The target is a fascin domain-containing protein from Photorhabdus.

Target sequence, possibly a single domain: MALSEHTIALMADNGLYLSRFSQGKINYIQAGRYTLGTSSRYVMTLFDAYTIALRADNGLYLSRVARPGGNYIEAATLEVDASSTFTVEDVDDNVIALKADNGKYLTRLSIKGINYIKPDKTNMDGFCHFRLITLLE

Starting nanobody (binder), numbered sequentially along the chain: QVQLQESGGGLVQAGGSLRLSCVASGRGFSELNFVWFRQAPGKERKFVAAILSSSTFYAESVKGRFTISRDNAKNTVHLQMNSLKPEDTAVYYCHSADGRLREPYWGKGTQVTVSS

Predicted starting complex, target first:
């Protein structure tokens, strides 16, 4: 099946773009930028009506990564696998939710003032809502 | 369960237009995402267009020529195909799913044949 790729951005409930932030060797995804730059742009692969992958500006796919302190969404894998595929749910006009391979929704979660995106919510709420913005190349 | 039925296919000369429809029966139409795929004889299914929420996405080969739209009042998704080319010849399939249920739905397809 031939796949399609589209450039998008995602805006969290706090009005900030989901963006790649490097901390050492780890590339966290955080709702942390007011303006749309290269670290906020993703190439979305649409596999079917509900399954996507998102490739960040560093060429790596957004993935669920288990760490001692919990699960994070990071730009971490070269290839698409189960940890880098997300289920899309329609929430409202141009607003979606994303569910990771662990069955939990991606959510904004503030830890010490940093707005991480984590695959931690069993029941969807407003912190799981992302505005889908299509971008021109 | 949701059932999908495509219509609007047929034979058309190059440069012509067709409008495909996909009618959904069952519950939860407004909660569904929709994708059109097409399959030429002996080839794999290829993505054509998608509507996720209100956002639309197109394969490069159809961008500017095809338009996907939804009519929630009629539980119908349309694919308006303009400036048709022989390479658009294929069976066109309507595909949907509800991400909450992770249940894929497929239509049986409608044949589009574009003659030169």
């Amino acid at each position: 099946m031939a796949l399609s790729e589209h450039t998008i951005a995602l805006m969290a409930d706090n009005g900030l773009y989901l963006s790649r932030f490097s901390q050492g060797k780890i590339n966290y995804i955080q709702a942390g930028r007011y303006t749309l730059g290269t670290s906020s742009r993703y190439v979305m692969t649409l596999f079917d009506a509900y399954t996507i992958a998102l490739r960040a500006d560093n060429g790596l796919y957004l993935s669920r990564v288990a760490r001692p302190g919990g699960n994070y969404i990071e730009a971490a894998t070269l290839e698409v696998d189960a940890s880098s595929t997300f289920t899309v749910e329609d929430v409202d006009d141009n607003v979606i939710a994303l569910k990771a391979d662990n069955g939990k929704y991606l959510t904004r979660l503030s830890i010490k003032g940093i707005n991480y995106i984590k695959p931690d919510k069993t029941n969807m709420d407003g912190f799981c809502h992302f505005r889908l913005i299509t971008l021109l190349e | 369960q949701v059932q999908l039925q495509e219509s609007g296919g047929g034979l058309v000369q190059a440069g012509g237009s067709l409008r495909l429809s996909c009618v959904a029966s069952g519950r939860g139409f407004s909660e569904l995402n929709f994708v059109w795929f097409r399959q030429a004889p002996g080839k794999e299914r290829k993505f054509v267009a998608a509507i996720l929420s209100s956002s639309t996405f197109y394969a490069e080969s159809v961008k500017g020529r095809f338009t996907i739209s939804r009519d929630n009042a009629k539980n119908t998704v349309h694919l308006q195909m303009n400036s048709l080319k022989p390479e658009d010849t294929a069976v066109y399939y309507c595909h949907s799913a509800d991400g909450r249920l992770r249940e894929p739905y497929w239509g049986k397809g409608t044949q589009v044949t574009v003659s030169s």

The structures and outcomes below all come from a predictive model, and real binding may differ.

## Step 1: CDR2

The binder changes are S to Q at position 53, S to G at 54 and F to L at 57. S53 hydrogen-bonds to the backbone of target D92 and N94, S54 hydrogen-bonds to target D93, and F57 lies against target H6, M44, L132 and T134.

The result is a large predicted loss, and the starting sequence remains the working design. The model cannot place the variant reliably, so contacts offer no explanation.

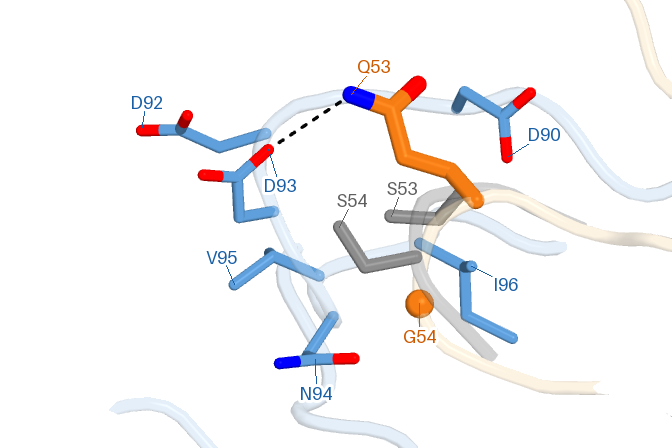
S to Q at 53 and S to G at 54 near target D92, D93 and N94, with old side chains gray, new ones orange and target residues blue. Dashes in these pictures mark polar contacts in a single prediction; the description keeps to bonds found in a majority of the models.

## Step 2: Positions 53, 100 and 104

This step changes S to N at position 53, R to N at 100 and P to S at 104. Besides the hydrogen bonds of S53, it affects a salt bridge from R100 to target E89 and a faint contact between P104 and target Y50.

The calculation strongly disfavors the set, which is dropped. No dependable pose emerges. Asparagine is shorter than arginine and uncharged, so losing the salt bridge is one plausible cause.

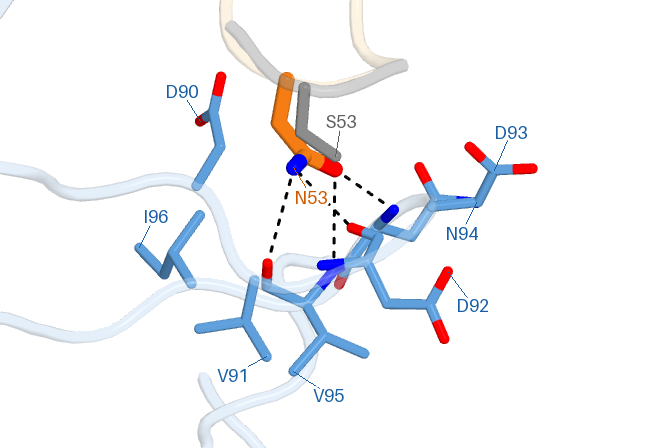
S to N at 53 beside target D92, D93 and N94.

## Step 3: Positions 31, 54 and 55

Here the changes are E to S at position 31, S to G at 54 and S to T at 55. E31 grazes target D90, and S54 hydrogen-bonds to target D93. S55 hydrogen-bonds to target N94 through both backbone and side chain, and rests on target L132.

Predicted binding is improved, and this becomes the working design. G54 gives up the D93 bond, while T55 keeps one bond to N94 and the L132 contact. Binder S53 now lies against target D90 and pairs backbone to backbone with N94. Glycine may let CDR2 settle differently, and removing E31 may ease repulsion from D90, but neither effect is isolated.

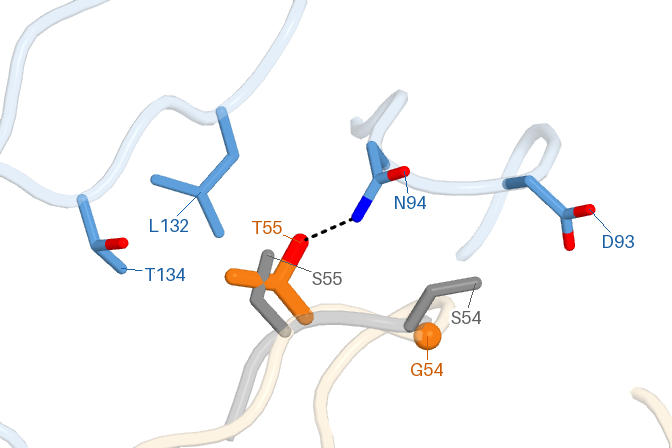
S to T at 55 and S to G at 54 with target D93, N94 and L132.

## Step 4: Positions 52 and 57

Next come L to I at position 52 and F to L at 57. L52 now only brushes target L46, A49 and L132, while F57 covers target H6, M44, L132 and T134.

The pair gives a predicted gain and is carried forward. I52 sits firmly against L46, and L57 keeps H6 and M44 but lets go of the other two. Aliphatic side chains may fit this largely nonpolar patch better, even though the leucine covers less of it than the ring did.

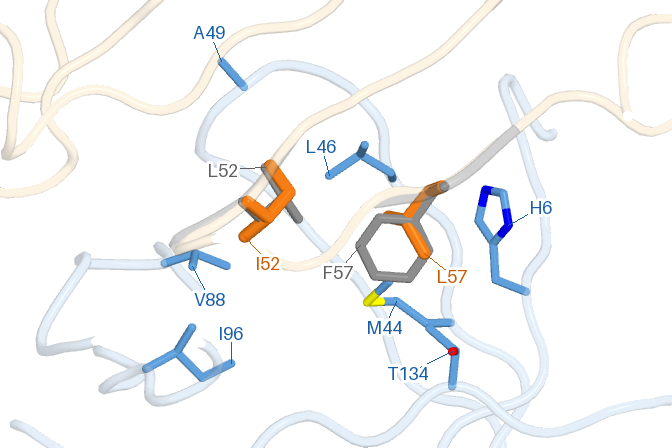
F to L at 57 and L to I at 52 among target H6, M44 and L46.

## Step 5: CDR1 and the base of CDR3

The changes are S to D at position 30, S to T at 31, H to L at 95 and S to N at 96. S30 and S31 skim target D90, and S96 skims target A49. H95 rests on target D48 and A49 and hydrogen-bonds to the A49 backbone.

Predicted binding is sharply reduced, so the working design stands. T31 still skims D90, D30 and N96 make no lasting contact, and L95 hardly reaches D48 and A49. Leucine cannot supply histidine's hydrogen bond, and D30 brings negative charge near D90. Either could contribute.

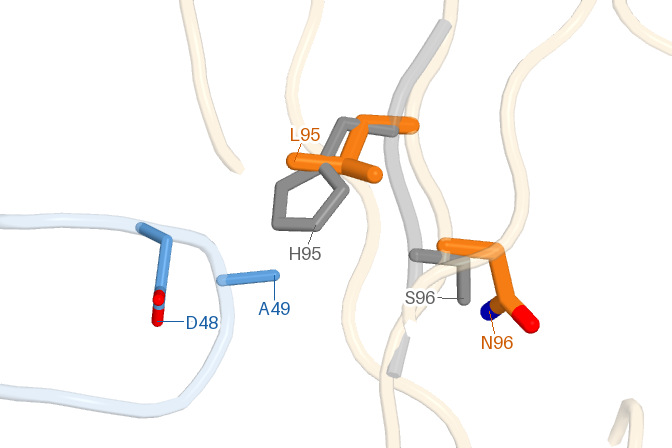
H to L at 95 and S to N at 96 beside target D48 and A49.

## Step 6: Positions 28 and 98

This step tries G to P at position 28 and D to S at 98. Neither old residue touches the target consistently.

A large predicted loss follows, and neither change is kept. S98 grazes target Y50 and binder R102 regains a hydrogen bond to target T87, so the contacts do not account for the result. Proline may restrict a CDR1 backbone that needs glycine's freedom.

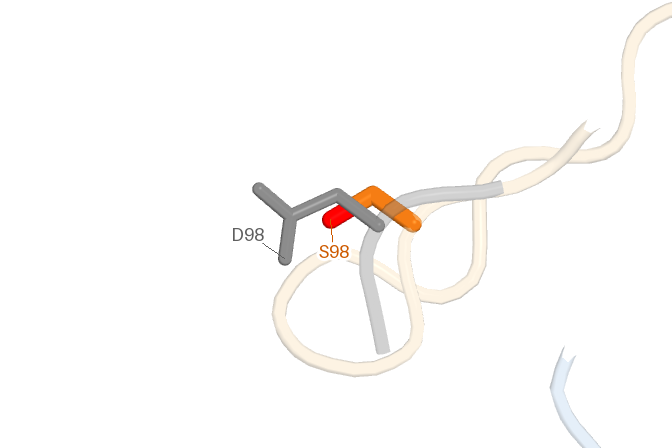
D to S at 98, with no target residue close enough to draw.

## Step 7: CDR2 and position 104

The changes are S to Y at position 53, G to H at 54, Y to S at 58 and P to F at 104. S53 hydrogen-bonds to target D90 and N94, and P104 now leans on target Y50. G54 lightly touches target N94, as Y58 does target H6.

The variant is heavily disfavored by the calculation and set aside. Its placement is uncertain, though adjacent rings at 53 and 54 could crowd the target's D90 to N94 stretch.

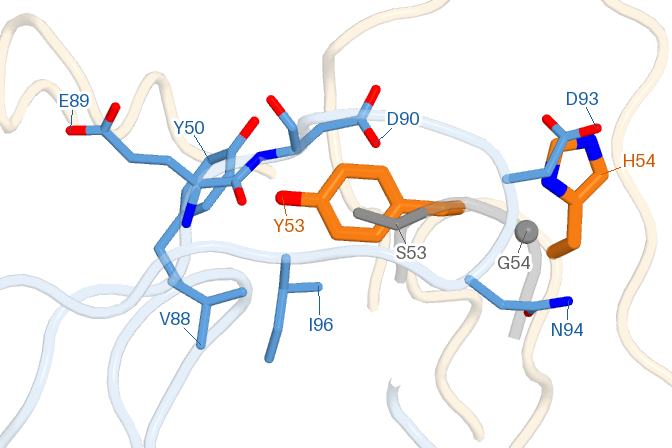
S to Y at 53 and G to H at 54 near target D90, D93 and N94.

## Step 8: Positions 32, 53 and 98

Now the binder takes L to F at position 32, S to Q at 53 and D to S at 98. Only S53 has steady contacts, with target D90 and N94.

Predicted binding is reduced, and the changes are discarded. Q53 lies against target D90 and I96 and keeps the backbone pairing with N94. Binder R100 gains a salt bridge to D90, but binder H95 loses hold of target D48 and A49. F32 makes no steady target contact, so any harm from it is probably indirect, through the shape of CDR1.

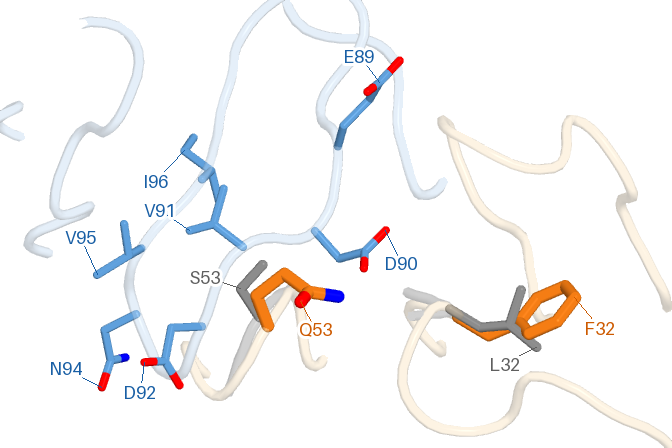
S to Q at 53 and L to F at 32, with target D90, N94 and I96.

## Step 9: Positions 32, 53 and 104

L to F at position 32 and S to Q at 53 return, this time with P to E at 104. L32 stays clear of the target, S53 meets target D90 and N94, and P104 rests on target Y50.

This is a large predicted loss, and the working design holds. There is no trustworthy pose. The comparison with step 8 casts suspicion on E104, which replaces a rigid nonpolar ring with a charge, although position 98 also differs.

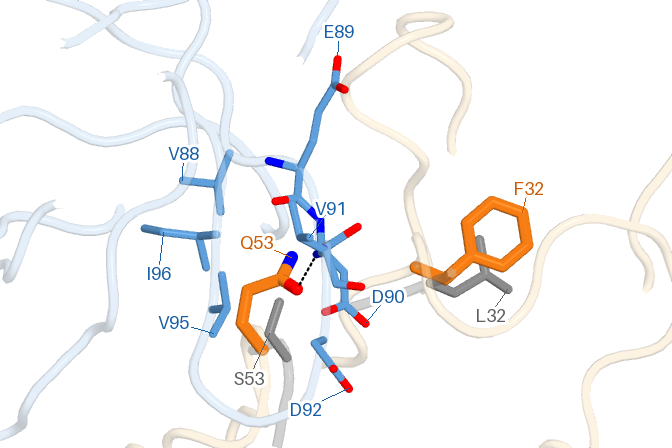
S to Q at 53 and L to F at 32, with target E89, D90 and I96.

## Step 10: All three CDRs

The changes are S to G at position 30, I to V at 52, T to E at 55 and A to D at 97. S30 grazes target D90, I52 contacts target L46, T55 engages target N94 and L132, and A97 sits against target Y50.

Predicted binding falls steeply, and nothing is retained. The model finds no convincing arrangement. Two new carboxylates facing an already acidic surface are a likely burden.

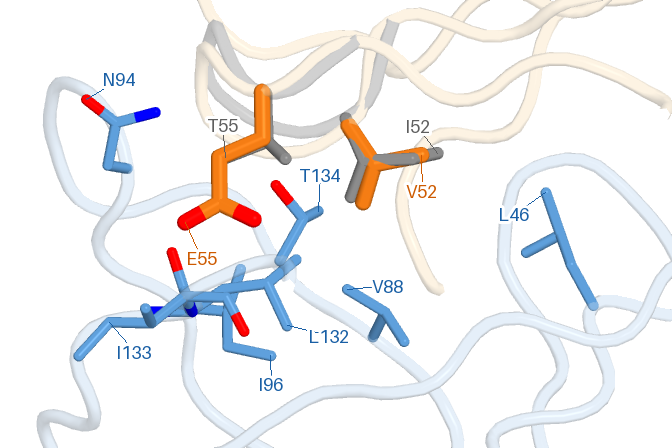
I to V at 52 and T to E at 55, overlaid on the earlier design's pose, near target L46, N94 and L132.

## Step 11: CDR2 and CDR3

This step combines S to Q at position 53, T to P at 56, D to S at 98 and L to E at 101. S53 bonds to target D90 and N94, T56 brushes target T134, and D98 and L101 have no steady contacts.

The calculation favors the combination, making it the working design. Q53 rests on D90, and the backbone of binder G54 now bonds to N94. Binder R100 forms salt bridges with both target E89 and D90, while binder I52 and H95 lose contacts. P56 and S98 touch the target only faintly, and E101 makes no steady contact.

Step 8 also had Q53, S98 and the extra salt bridge, so these alone do not ensure a gain. The difference presumably comes from keeping L32 or adding P56 or E101, perhaps through loop shape.

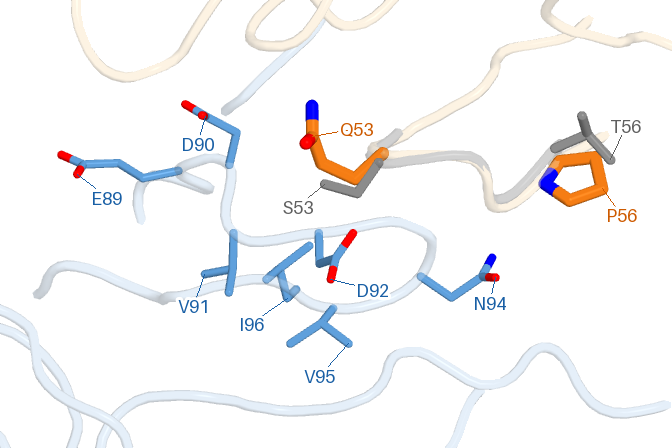
S to Q at 53 and T to P at 56, with target D90, D92 and N94.

## Step 12: Positions 31, 33, 35 and 97

The changes are S to N at position 31, N to Q at 33, V to I at 35 and A to G at 97. S31 skims target D90. N33 and V35 both contact target A49, with N33 hydrogen-bonding to its backbone, and A97 rests on target Y50.

The outcome is a predicted loss, so the set is dropped. N31 touches D90 more fully and I35 keeps A49, but Q33 lacks the hydrogen bond and G97 hardly meets Y50. Asparagine's shorter reach and alanine's methyl group probably suit this loop better.

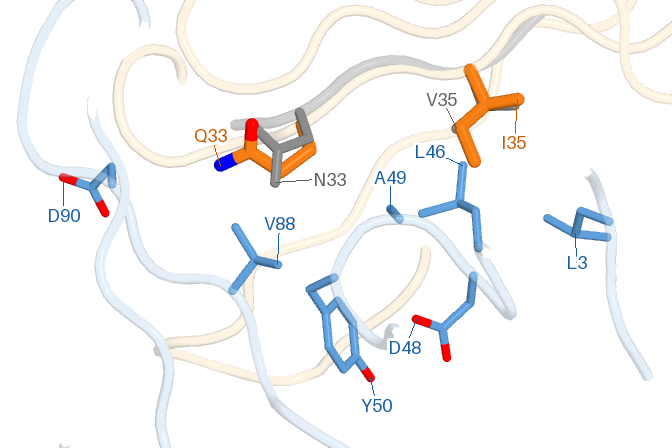
N to Q at 33 and V to I at 35 around target L46, A49 and Y50.

## Step 13: Positions 30, 54, 58 and 100

Here the binder takes S to R at position 30, G to R at 54, Y to D at 58 and R to I at 100. S30 and Y58 lightly touch target D90 and H6, respectively. G54 bonds to target N94, and R100 bridges target E89 and D90.

Predicted binding is greatly reduced, leaving the working design as it is. No reliable pose forms. Isoleucine cannot pair with the two acids, and arginines added elsewhere apparently do not compensate.

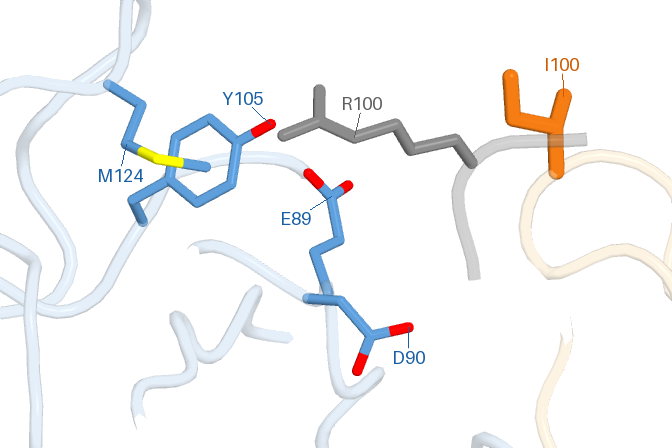
R to I at 100 near target E89 and D90.

## Step 14: Positions 31, 58 and 99

The changes are S to L at position 31, Y to Q at 58 and G to Q at 99. The old contacts are all faint: S31 with target D90, Y58 with target H6, and G99 with target Y50 and T87 to E89.

The calculation strongly disfavors this variant, and it is not kept. L31 and Q58 remain marginal, while Q99 presses on Y50 and E89. Binder A97 and R100 lose their close packing with those same residues, suggesting that Q99 displaces its neighbors.

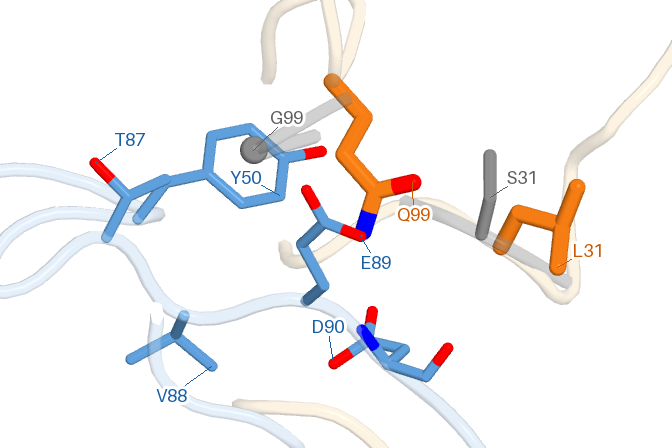
G to Q at 99 and S to L at 31 with target Y50, E89 and D90.

## Step 15: Positions 31, 33, 58 and 99

This step makes S to D at position 31, N to G at 33, Y to F at 58 and G to H at 99. N33 hydrogen-bonds to the backbone of target A49, and the other three have the light contacts described in step 14.

A large predicted loss rules the set out. Without a dependable pose the cause is open, but G33 removes a bonding side chain, D31 puts an acid near target D90, and H99 may crowd CDR3.

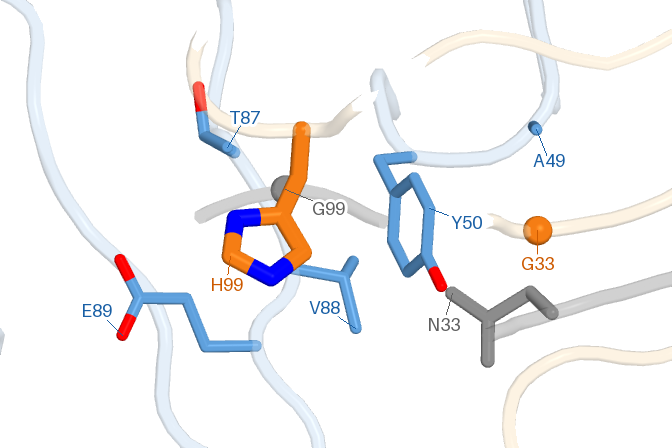
G to H at 99 and N to G at 33 near target A49, Y50 and E89.

## Step 16: Positions 55, 98 and 100

The changes are T to Y at position 55, S to V at 98 and R to H at 100. T55 engages target N94 and L132, S98 grazes target Y50, and R100 pairs with target E89 and D90.

Predicted binding is much reduced, and the changes are dropped. The model cannot settle on a pose. Histidine is short and mostly neutral, a poor substitute in a double salt bridge, and tyrosine may be too large at 55.

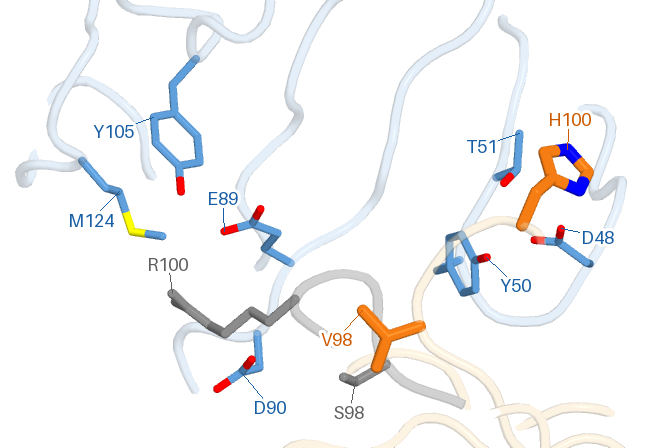
R to H at 100 and S to V at 98, overlaid on the earlier design's pose, near target Y50, E89 and D90.

## The resulting design

The best design is the one from step 11, which also carries the changes from steps 3 and 4. It shows a large predicted gain over the start, and its interface is modelled with confidence.

Final sequence: QVQLQESGGGLVQAGGSLRLSCVASGRGFSSLNFVWFRQAPGKERKFVAAIIQGTPLYAESVKGRFTISRDNAKNTVHLQMNSLKPEDTAVYYCHSASGREREPYWGKGTQVTVSS

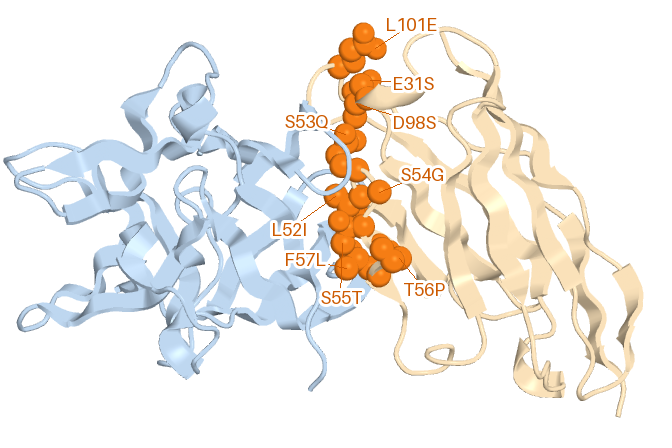
The whole final complex, with the target pale blue, the binder pale orange and side chains that differ from the start as orange spheres.

## What this target wants

Every step changes several residues, so preferences at single positions are inferences. The predictions favor a long, positive side chain at binder position 100, where arginine spans target E89 and D90. At the target's A49 and Y50 loop, they favor binder N33 for its hydrogen bond and compact V35 and A97 for packing. Binder R102 also contacts target Y50 and bonds to target T87.

In CDR2, the favored arrangement has Q53 against target D90, with G54 and a small hydroxyl-bearing T55 bonding to target N94. Nonpolar contacts complete the interface: binder L57 on target H6 and M44, and framework F37 and F47 around target L3 to H6.

The predictions disfavor variants that replace R100, put bulk at binder positions 54, 55 or 99, or add acids at 30, 31, 55, 97 or 104. Changing binder G28, L32, Y58 or P104 also accompanies only predicted losses, so even residues with little target contact deserve care.